User: The target is a bacterial CoA-binding domain-containing protein.

Target sequence: MHPEHFLFTGTEGGHMSQSPGQLNSGGDAACELPRGNPPEEQIRRLLGEIRSVAIVGISDKPERDSYRVAAYLQRQGYYILPVNPNVSEVLGEKAYRQLTELPEKPDAVVVFRRPDAVPEIVEQARQVGAKILWLQLGIVNNAAADKARAAGMIVVQNRCIMQDHLRLQTALPDP

Starting nanobody sequence: QVQLQESGGGLVQPGGSLRLSCAASGTISSIPRIGWYRQAPGKERELVASINRRDFANYAESVEGRFTISRDNVKNTLYLQMNSLKPEDTAMYYCRDIRMASWGQGTQVTVSS

Here is the predicted structure of the unmutated complex.
Amino acid sequence: MHPEHFLFTGTEGGHMSQSPGQLNSGGDAACELPRGNPPEEQIRRLLGEIRSVAIVGISDKPERDSYRVAAYLQRQGYYILPVNPNVSEVLGEKAYRQLTELPEKPDAVVVFRRPDAVPEIVEQARQVGAKILWLQLGIVNNAAADKARAAGMIVVQNRCIMQDHLRLQTALPDP
Amino acid sequence: QVQLQESGGGLVQPGGSLRLSCAASGTISSIPRIGWYRQAPGKERELVASINRRDFANYAESVEGRFTISRDNVKNTLYLQMNSLKPEDTAMYYCRDIRMASWGQGTQVTVSS
């Protein structure tokens, strides 16, 4: 059990480590801005409705953003399904090699992988029937997102699910 | 599928202890993660603690160090040991598979101020 509430409150040097990965070619990924993100009120509703979250590209190292985000979500009551072929266990949960090996359908798929890996993840997410695809900070692939939306998924790109949850789900009512 | 029934609530003085029970109608070890929630009057339900099949537990900040969640697979029962109770712990307490949407009747805990 991690000893501190949000070790990350007061953490210096980068609120969220970005993992844009290798943005080689492909129409100058550095210029690719996300299209089609839902309005904030829809994101707030989604965060309140989902219960299970597959986390693709999760690390088992506590200092990595993918671990920190997963730990936050687990503490908030989400059921975490780790997906990474190079990891056997994260946060007390068995890790799986790929989405199609998960023992149950995730409500959401959160992605910590470089943009060129996203098309394969979209196909796997479609096969398992996930409803939401969430690409973390620095991860944008509009062509893959279009395909995911055509398959009926809601797609969020280039946002941190932990930061959105902190802002949208834990806010106290205004006085 | 597996039905869960809360019990063990009651009236207790501040600083006191109480142990809640959650009896399962089926095999509790088949539930990947099960949790205790609470709802105080006029407030939203909140997750208090959860535990997975390998006894990895998580706690809300407000109860960490005071509450302990445990699972007894032989008795098919989930427990919440609540120590150092405070008036703000007064709530209806529910147990639930964290993946499910439905709620049981709950068990009332009242900490007199």

Reply: All structures and outcomes here are predicted rather than measured, and real binding may differ.

User: Would Ile98Tyr in the binder tighten or loosen the grip on the target?

Reply: Neither, according to the prediction. In CDR3, Ile98 rests against Tyr79, on a strand of the target. Tyrosine keeps that contact, reaches the target's Arg51 and hydrogen-bonds to its Glu104, while binder Leu47 meets target Arg75. However, the binder's Arg33 and Arg99 both lose contact with Tyr79, so the gains and losses may cancel. The starting sequence remains the working design.

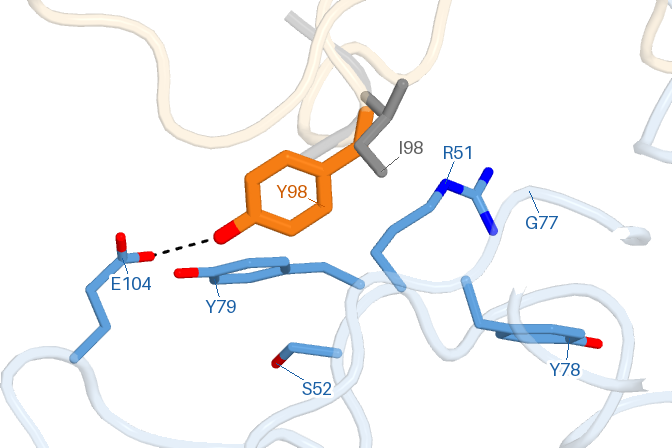
Ile98Tyr, with the old side chain in gray, the new one in orange and target residues, including Arg51, Tyr79 and Glu104, in blue. In every panel, a dashed line is a polar contact in that particular model; the description keeps to bonds found in a majority of the models.

User: Does the Arg99Tyr candidate retain less affinity than the working design?

Reply: Yes, it is predicted to retain far less. Arg99 in CDR3 lies against the target's Tyr79 and forms a salt bridge with its Glu104. Tyrosine has no positive charge to offer that glutamate, which may explain the loss, though the candidate cannot be placed reliably on the target. Arg99 stays.

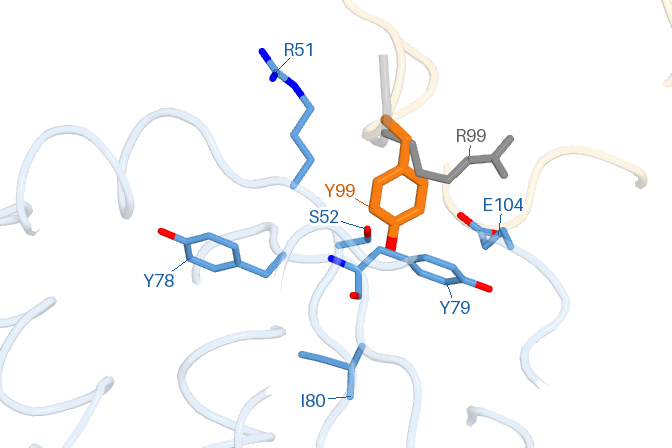
Arg99Tyr laid onto the earlier design's pose, near target Arg51, Tyr79 and Glu104.

User: Is Arg54Lys deleterious to binding?

Reply: No, it is predicted to be advantageous. Arg54 in CDR2 forms a salt bridge with Glu89 in a target loop, and lysine makes the same pairing. Its smaller charged group may fit more easily, but the contacts themselves do not explain the gain. Arg54Lys joins the working design.

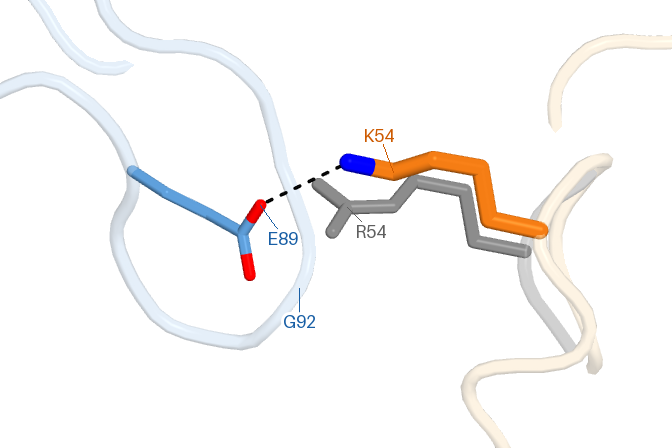
Arg54Lys with target Glu89 and Gly92.

User: I'm thinking about Arg33Ile with Ser102Gln for the binder. Worth it?

Reply: Probably not, as binding is predicted to fall sharply. In the working design, Arg33 of CDR1 touches the target's Tyr79 and pairs with its Glu93, whereas Ser102 of CDR3 has no lasting contact. With both mutations, the binder's position becomes uncertain. Losing the arginine's charge and reach is the likelier cause, but neither mutation is tested alone. Both are dropped.

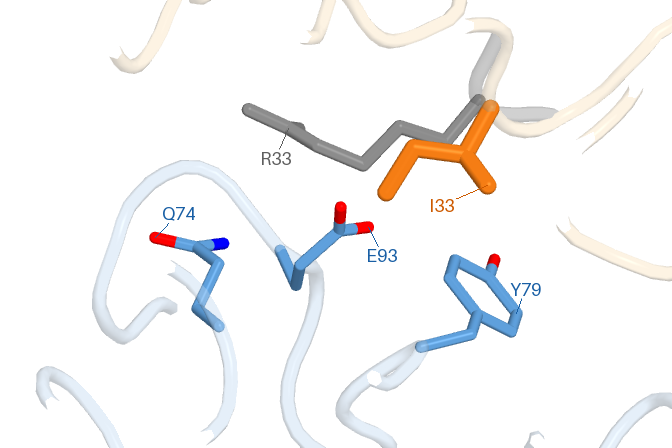
Arg33Ile superimposed on the earlier design's pose, with target Gln74, Tyr79 and Glu93.

User: Evaluate Ile98Pro: better binder, worse binder, or equivalent?

Reply: A much worse binder, by prediction. Isoleucine offers a hydrophobic surface to the target's Tyr79, and with proline no dependable bound arrangement emerges. Since tyrosine is tolerated here, the trouble may be that proline restricts the backbone and removes its amide hydrogen, distorting CDR3. Ile98 is kept.

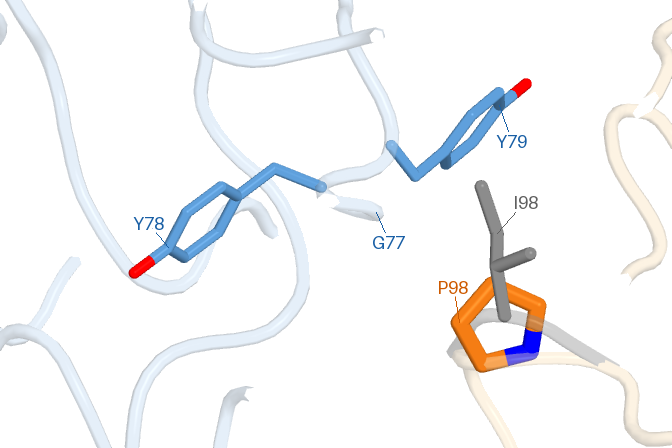
Ile98Pro with target Gly77, Tyr78 and Tyr79.

User: Would Phe56His tighten or loosen the hold on the target?

Reply: Likely neither, as predicted binding is about the same. Phe56 in CDR2 lies across the target's loop residues Leu91 and Gly92. Histidine keeps only the Gly92 contact. Glycine leaves its backbone exposed, and a smaller, more polar ring may still cover it adequately. The working design keeps phenylalanine.

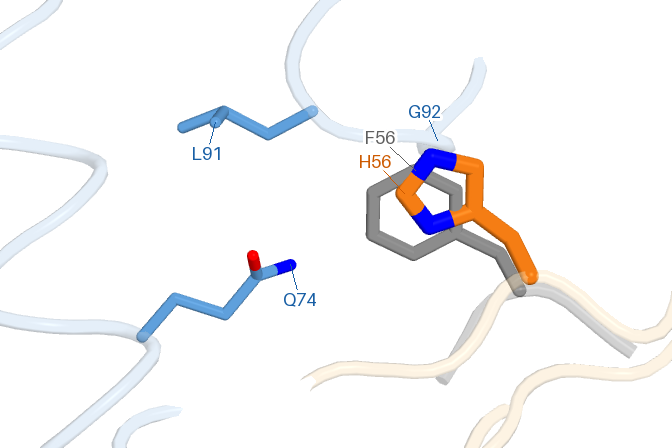
Phe56His with target Gln74, Leu91 and Gly92.

User: Does the Phe56Leu candidate have less affinity than the working design?

Reply: Yes, its expected affinity is far lower. Leucine only grazes the target's Leu91 and Gly92, where phenylalanine sits snugly, and binder Arg33 loses its contact with target Tyr79. Hydrophobicity alone therefore seems insufficient at this position, and a poor fit may disturb other parts of the interface. The mutation is set aside.

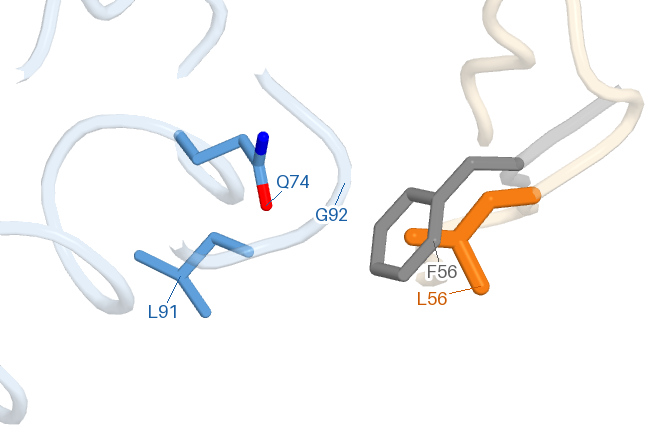
Phe56Leu beside target Gln74, Leu91 and Gly92.

User: Is Ala101Thr harmful to binding?

Reply: No, it is predicted to be neutral. Ala101 in CDR3 only brushes the target's Arg51, Asp174 and Pro175, and threonine has just a faint contact with Arg51. Its added hydroxyl and methyl groups appear to find no useful partner, so the working design is unchanged.

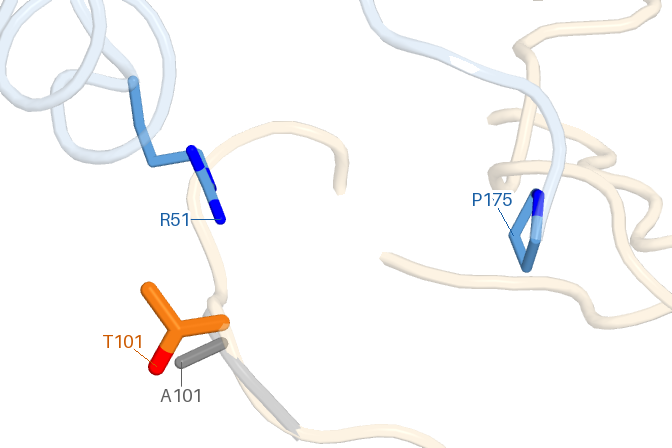
Ala101Thr with target Arg51 and Pro175.

User: What about Met100Lys together with Ala101Pro? Is that worth it?

Reply: Probably, yes. A gain in binding is predicted. In CDR3, Met100 makes a backbone hydrogen bond to the target's Arg51. Lysine loses that bond and only skims Arg51, as does the new proline, so the contacts do not account for the improvement. Proline might steady the loop in a useful shape, but the two effects cannot be separated. Both mutations enter the working design.

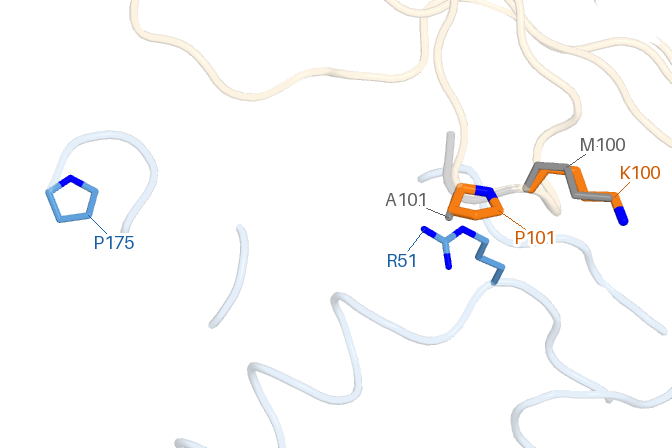
Met100Lys and Ala101Pro with target Arg51 and Pro175.

User: Evaluate Asn58Val: better, worse, or equivalent?

Reply: A better binder, as modelled. Asn58 in CDR2 hydrogen-bonds to Gln74 and leans on Arg75, both in a target helix. Valine gives up the hydrogen bond but nestles against both residues, and the binder's framework Leu47 gains a contact with target Gln76. Glutamine and arginine have nonpolar stems beneath their polar tips, which may suit a compact hydrophobic neighbor. Asn58Val is carried forward.

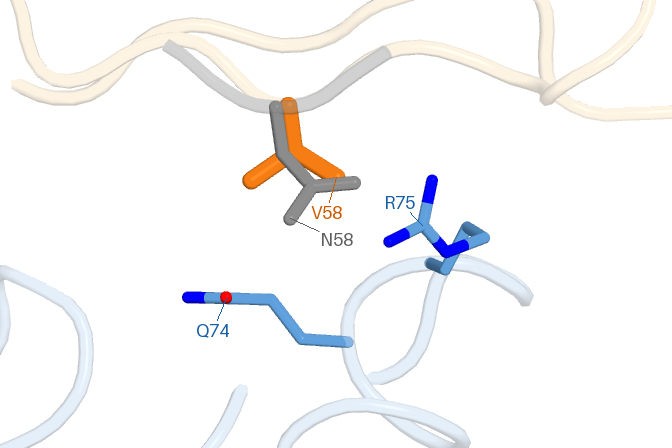
Asn58Val with target Gln74 and Arg75.

User: On this updated working design, would Arg99Tyr tighten or loosen the grip?

Reply: Loosen it greatly, the prediction says. Arg99 still contacts the target's Tyr79 and pairs with its Glu104, and the tyrosine candidate again has no trustworthy placement. The same result in two backgrounds supports the inference that an aromatic ring cannot stand in for this long, charged side chain. Arg99 remains.

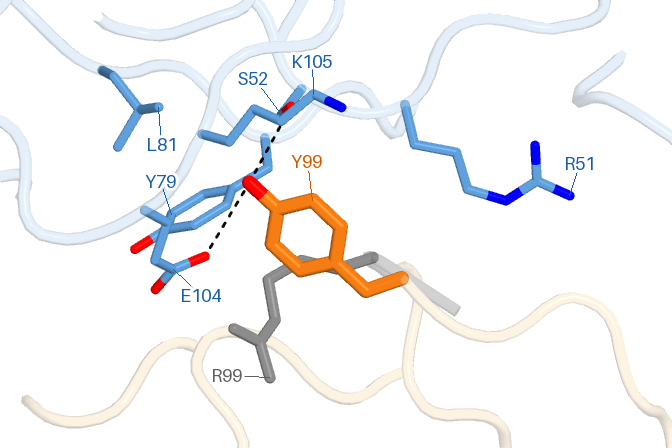
Arg99Tyr with target residues including Arg51, Tyr79, Glu104 and Lys105.

User: Does a candidate with Phe56Val and Arg96Gln retain less affinity than the working design?

Reply: No, its computed affinity is about the same. Valine touches the target's Gly92 but loses Leu91. In CDR3, Arg96 sits close to the target's similarly charged Arg51, and glutamine removes that charge without making a stable contact. Relief from repulsion could offset poorer packing, or both mutations could matter little. Neither is adopted.

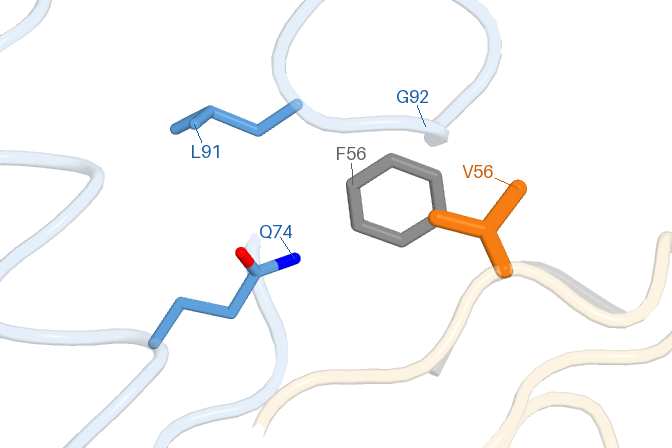
Phe56Val with target Gln74, Leu91 and Gly92.

User: Is Arg53Asp deleterious to binding?

Reply: No, it is expected to be neutral. Neither residue at this CDR2 position engages the target consistently. The neighboring binder Lys54 does lose its salt bridge to target Glu89, perhaps because aspartate competes for the lysine or repels the glutamate. That suggests the bridge is dispensable in this setting. The working design keeps Arg53.

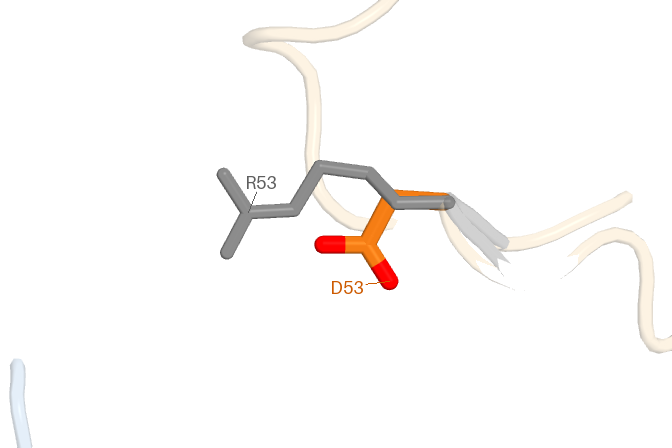
Arg53Asp, with no target residue close enough to be drawn.

User: I'm considering Phe56Tyr. Worth it?

Reply: Not for binding, where no real change is expected. Tyrosine covers the target's Leu91 and Gly92 just as phenylalanine does. The shared ring probably does the work, with the hydroxyl adding no evident interaction. Phe56 stays.

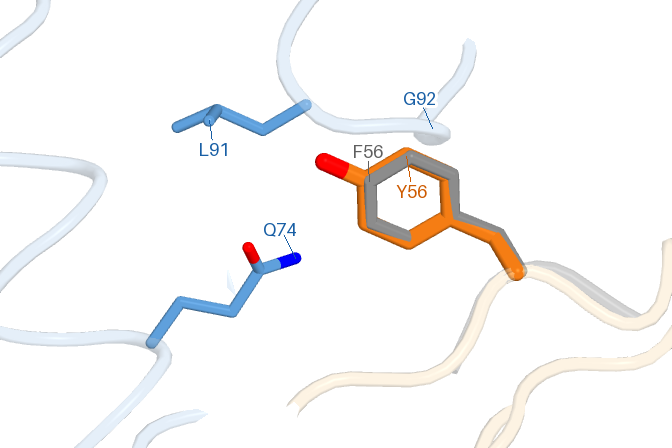
Phe56Tyr near target Gln74, Leu91 and Gly92.

User: Evaluate Phe56Asp with Pro101Ser: better binder, worse binder, or equivalent?

Reply: A worse binder, in the prediction. Aspartate keeps the contact with target Gly92 but loses Leu91. Binder Pro101 by now rests against the target's Arg51, whereas serine makes only glancing contact with Arg51 and Pro175. A charge beside a hydrophobic leucine, a more flexible CDR3, or both could be responsible. Neither mutation is kept.

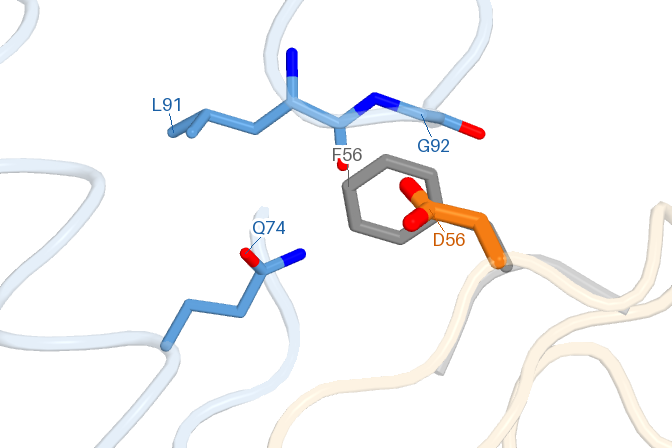
Phe56Asp with target Gln74, Leu91 and Gly92.

User: Which design is best overall?

Reply: It is the working design carrying Arg54Lys, Asn58Val, Met100Lys and Ala101Pro. It is predicted to bind far better than the starting nanobody, and its interface is modelled with confidence.

Final sequence: QVQLQESGGGLVQPGGSLRLSCAASGTISSIPRIGWYRQAPGKERELVASINRKDFAVYAESVEGRFTISRDNVKNTLYLQMNSLKPEDTAMYYCRDIRKPSWGQGTQVTVSS

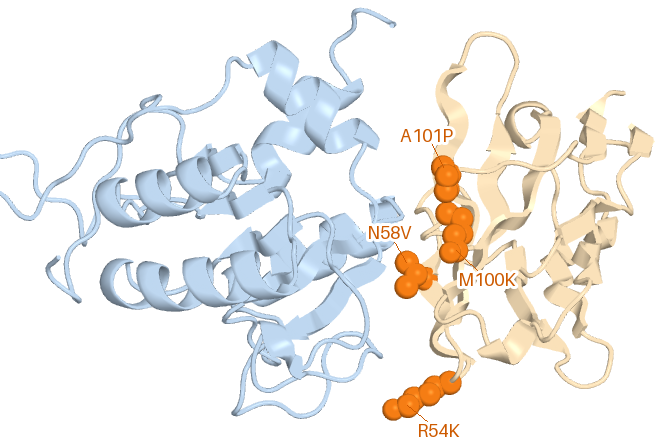
The whole final complex, with the target in pale blue, the binder in pale orange and the side chains that differ from the start as orange spheres.

User: What does this target want from a binder?

Reply: The predictions favor a binder that surrounds the target's Tyr79 with Pro32, Arg33, Ile98 and Arg99. The two arginines appear to do double duty, touching the ring while pairing with the target's Glu93 and Glu104, respectively. Binder position 98 accepts either isoleucine or tyrosine.

In CDR2, they favor lysine over arginine at 54, facing target Glu89, and valine over asparagine at 58, against target Gln74 and Arg75. A flat ring at 56 suits the target's Leu91 and Gly92 loop, although valine is tolerated alongside Arg96Gln. In CDR3, Lys100 and Pro101 are favored as a pair. Binder Asn52 also hydrogen-bonds to the backbone of target Gly92, and binder Tyr59 and Glu64 hold target Arg75, but no candidate tests these three positions.

The predictions argue against tyrosine at 99, proline at 98 and leucine at 56, and against the combinations Arg33Ile with Ser102Gln and Phe56Asp with Pro101Ser.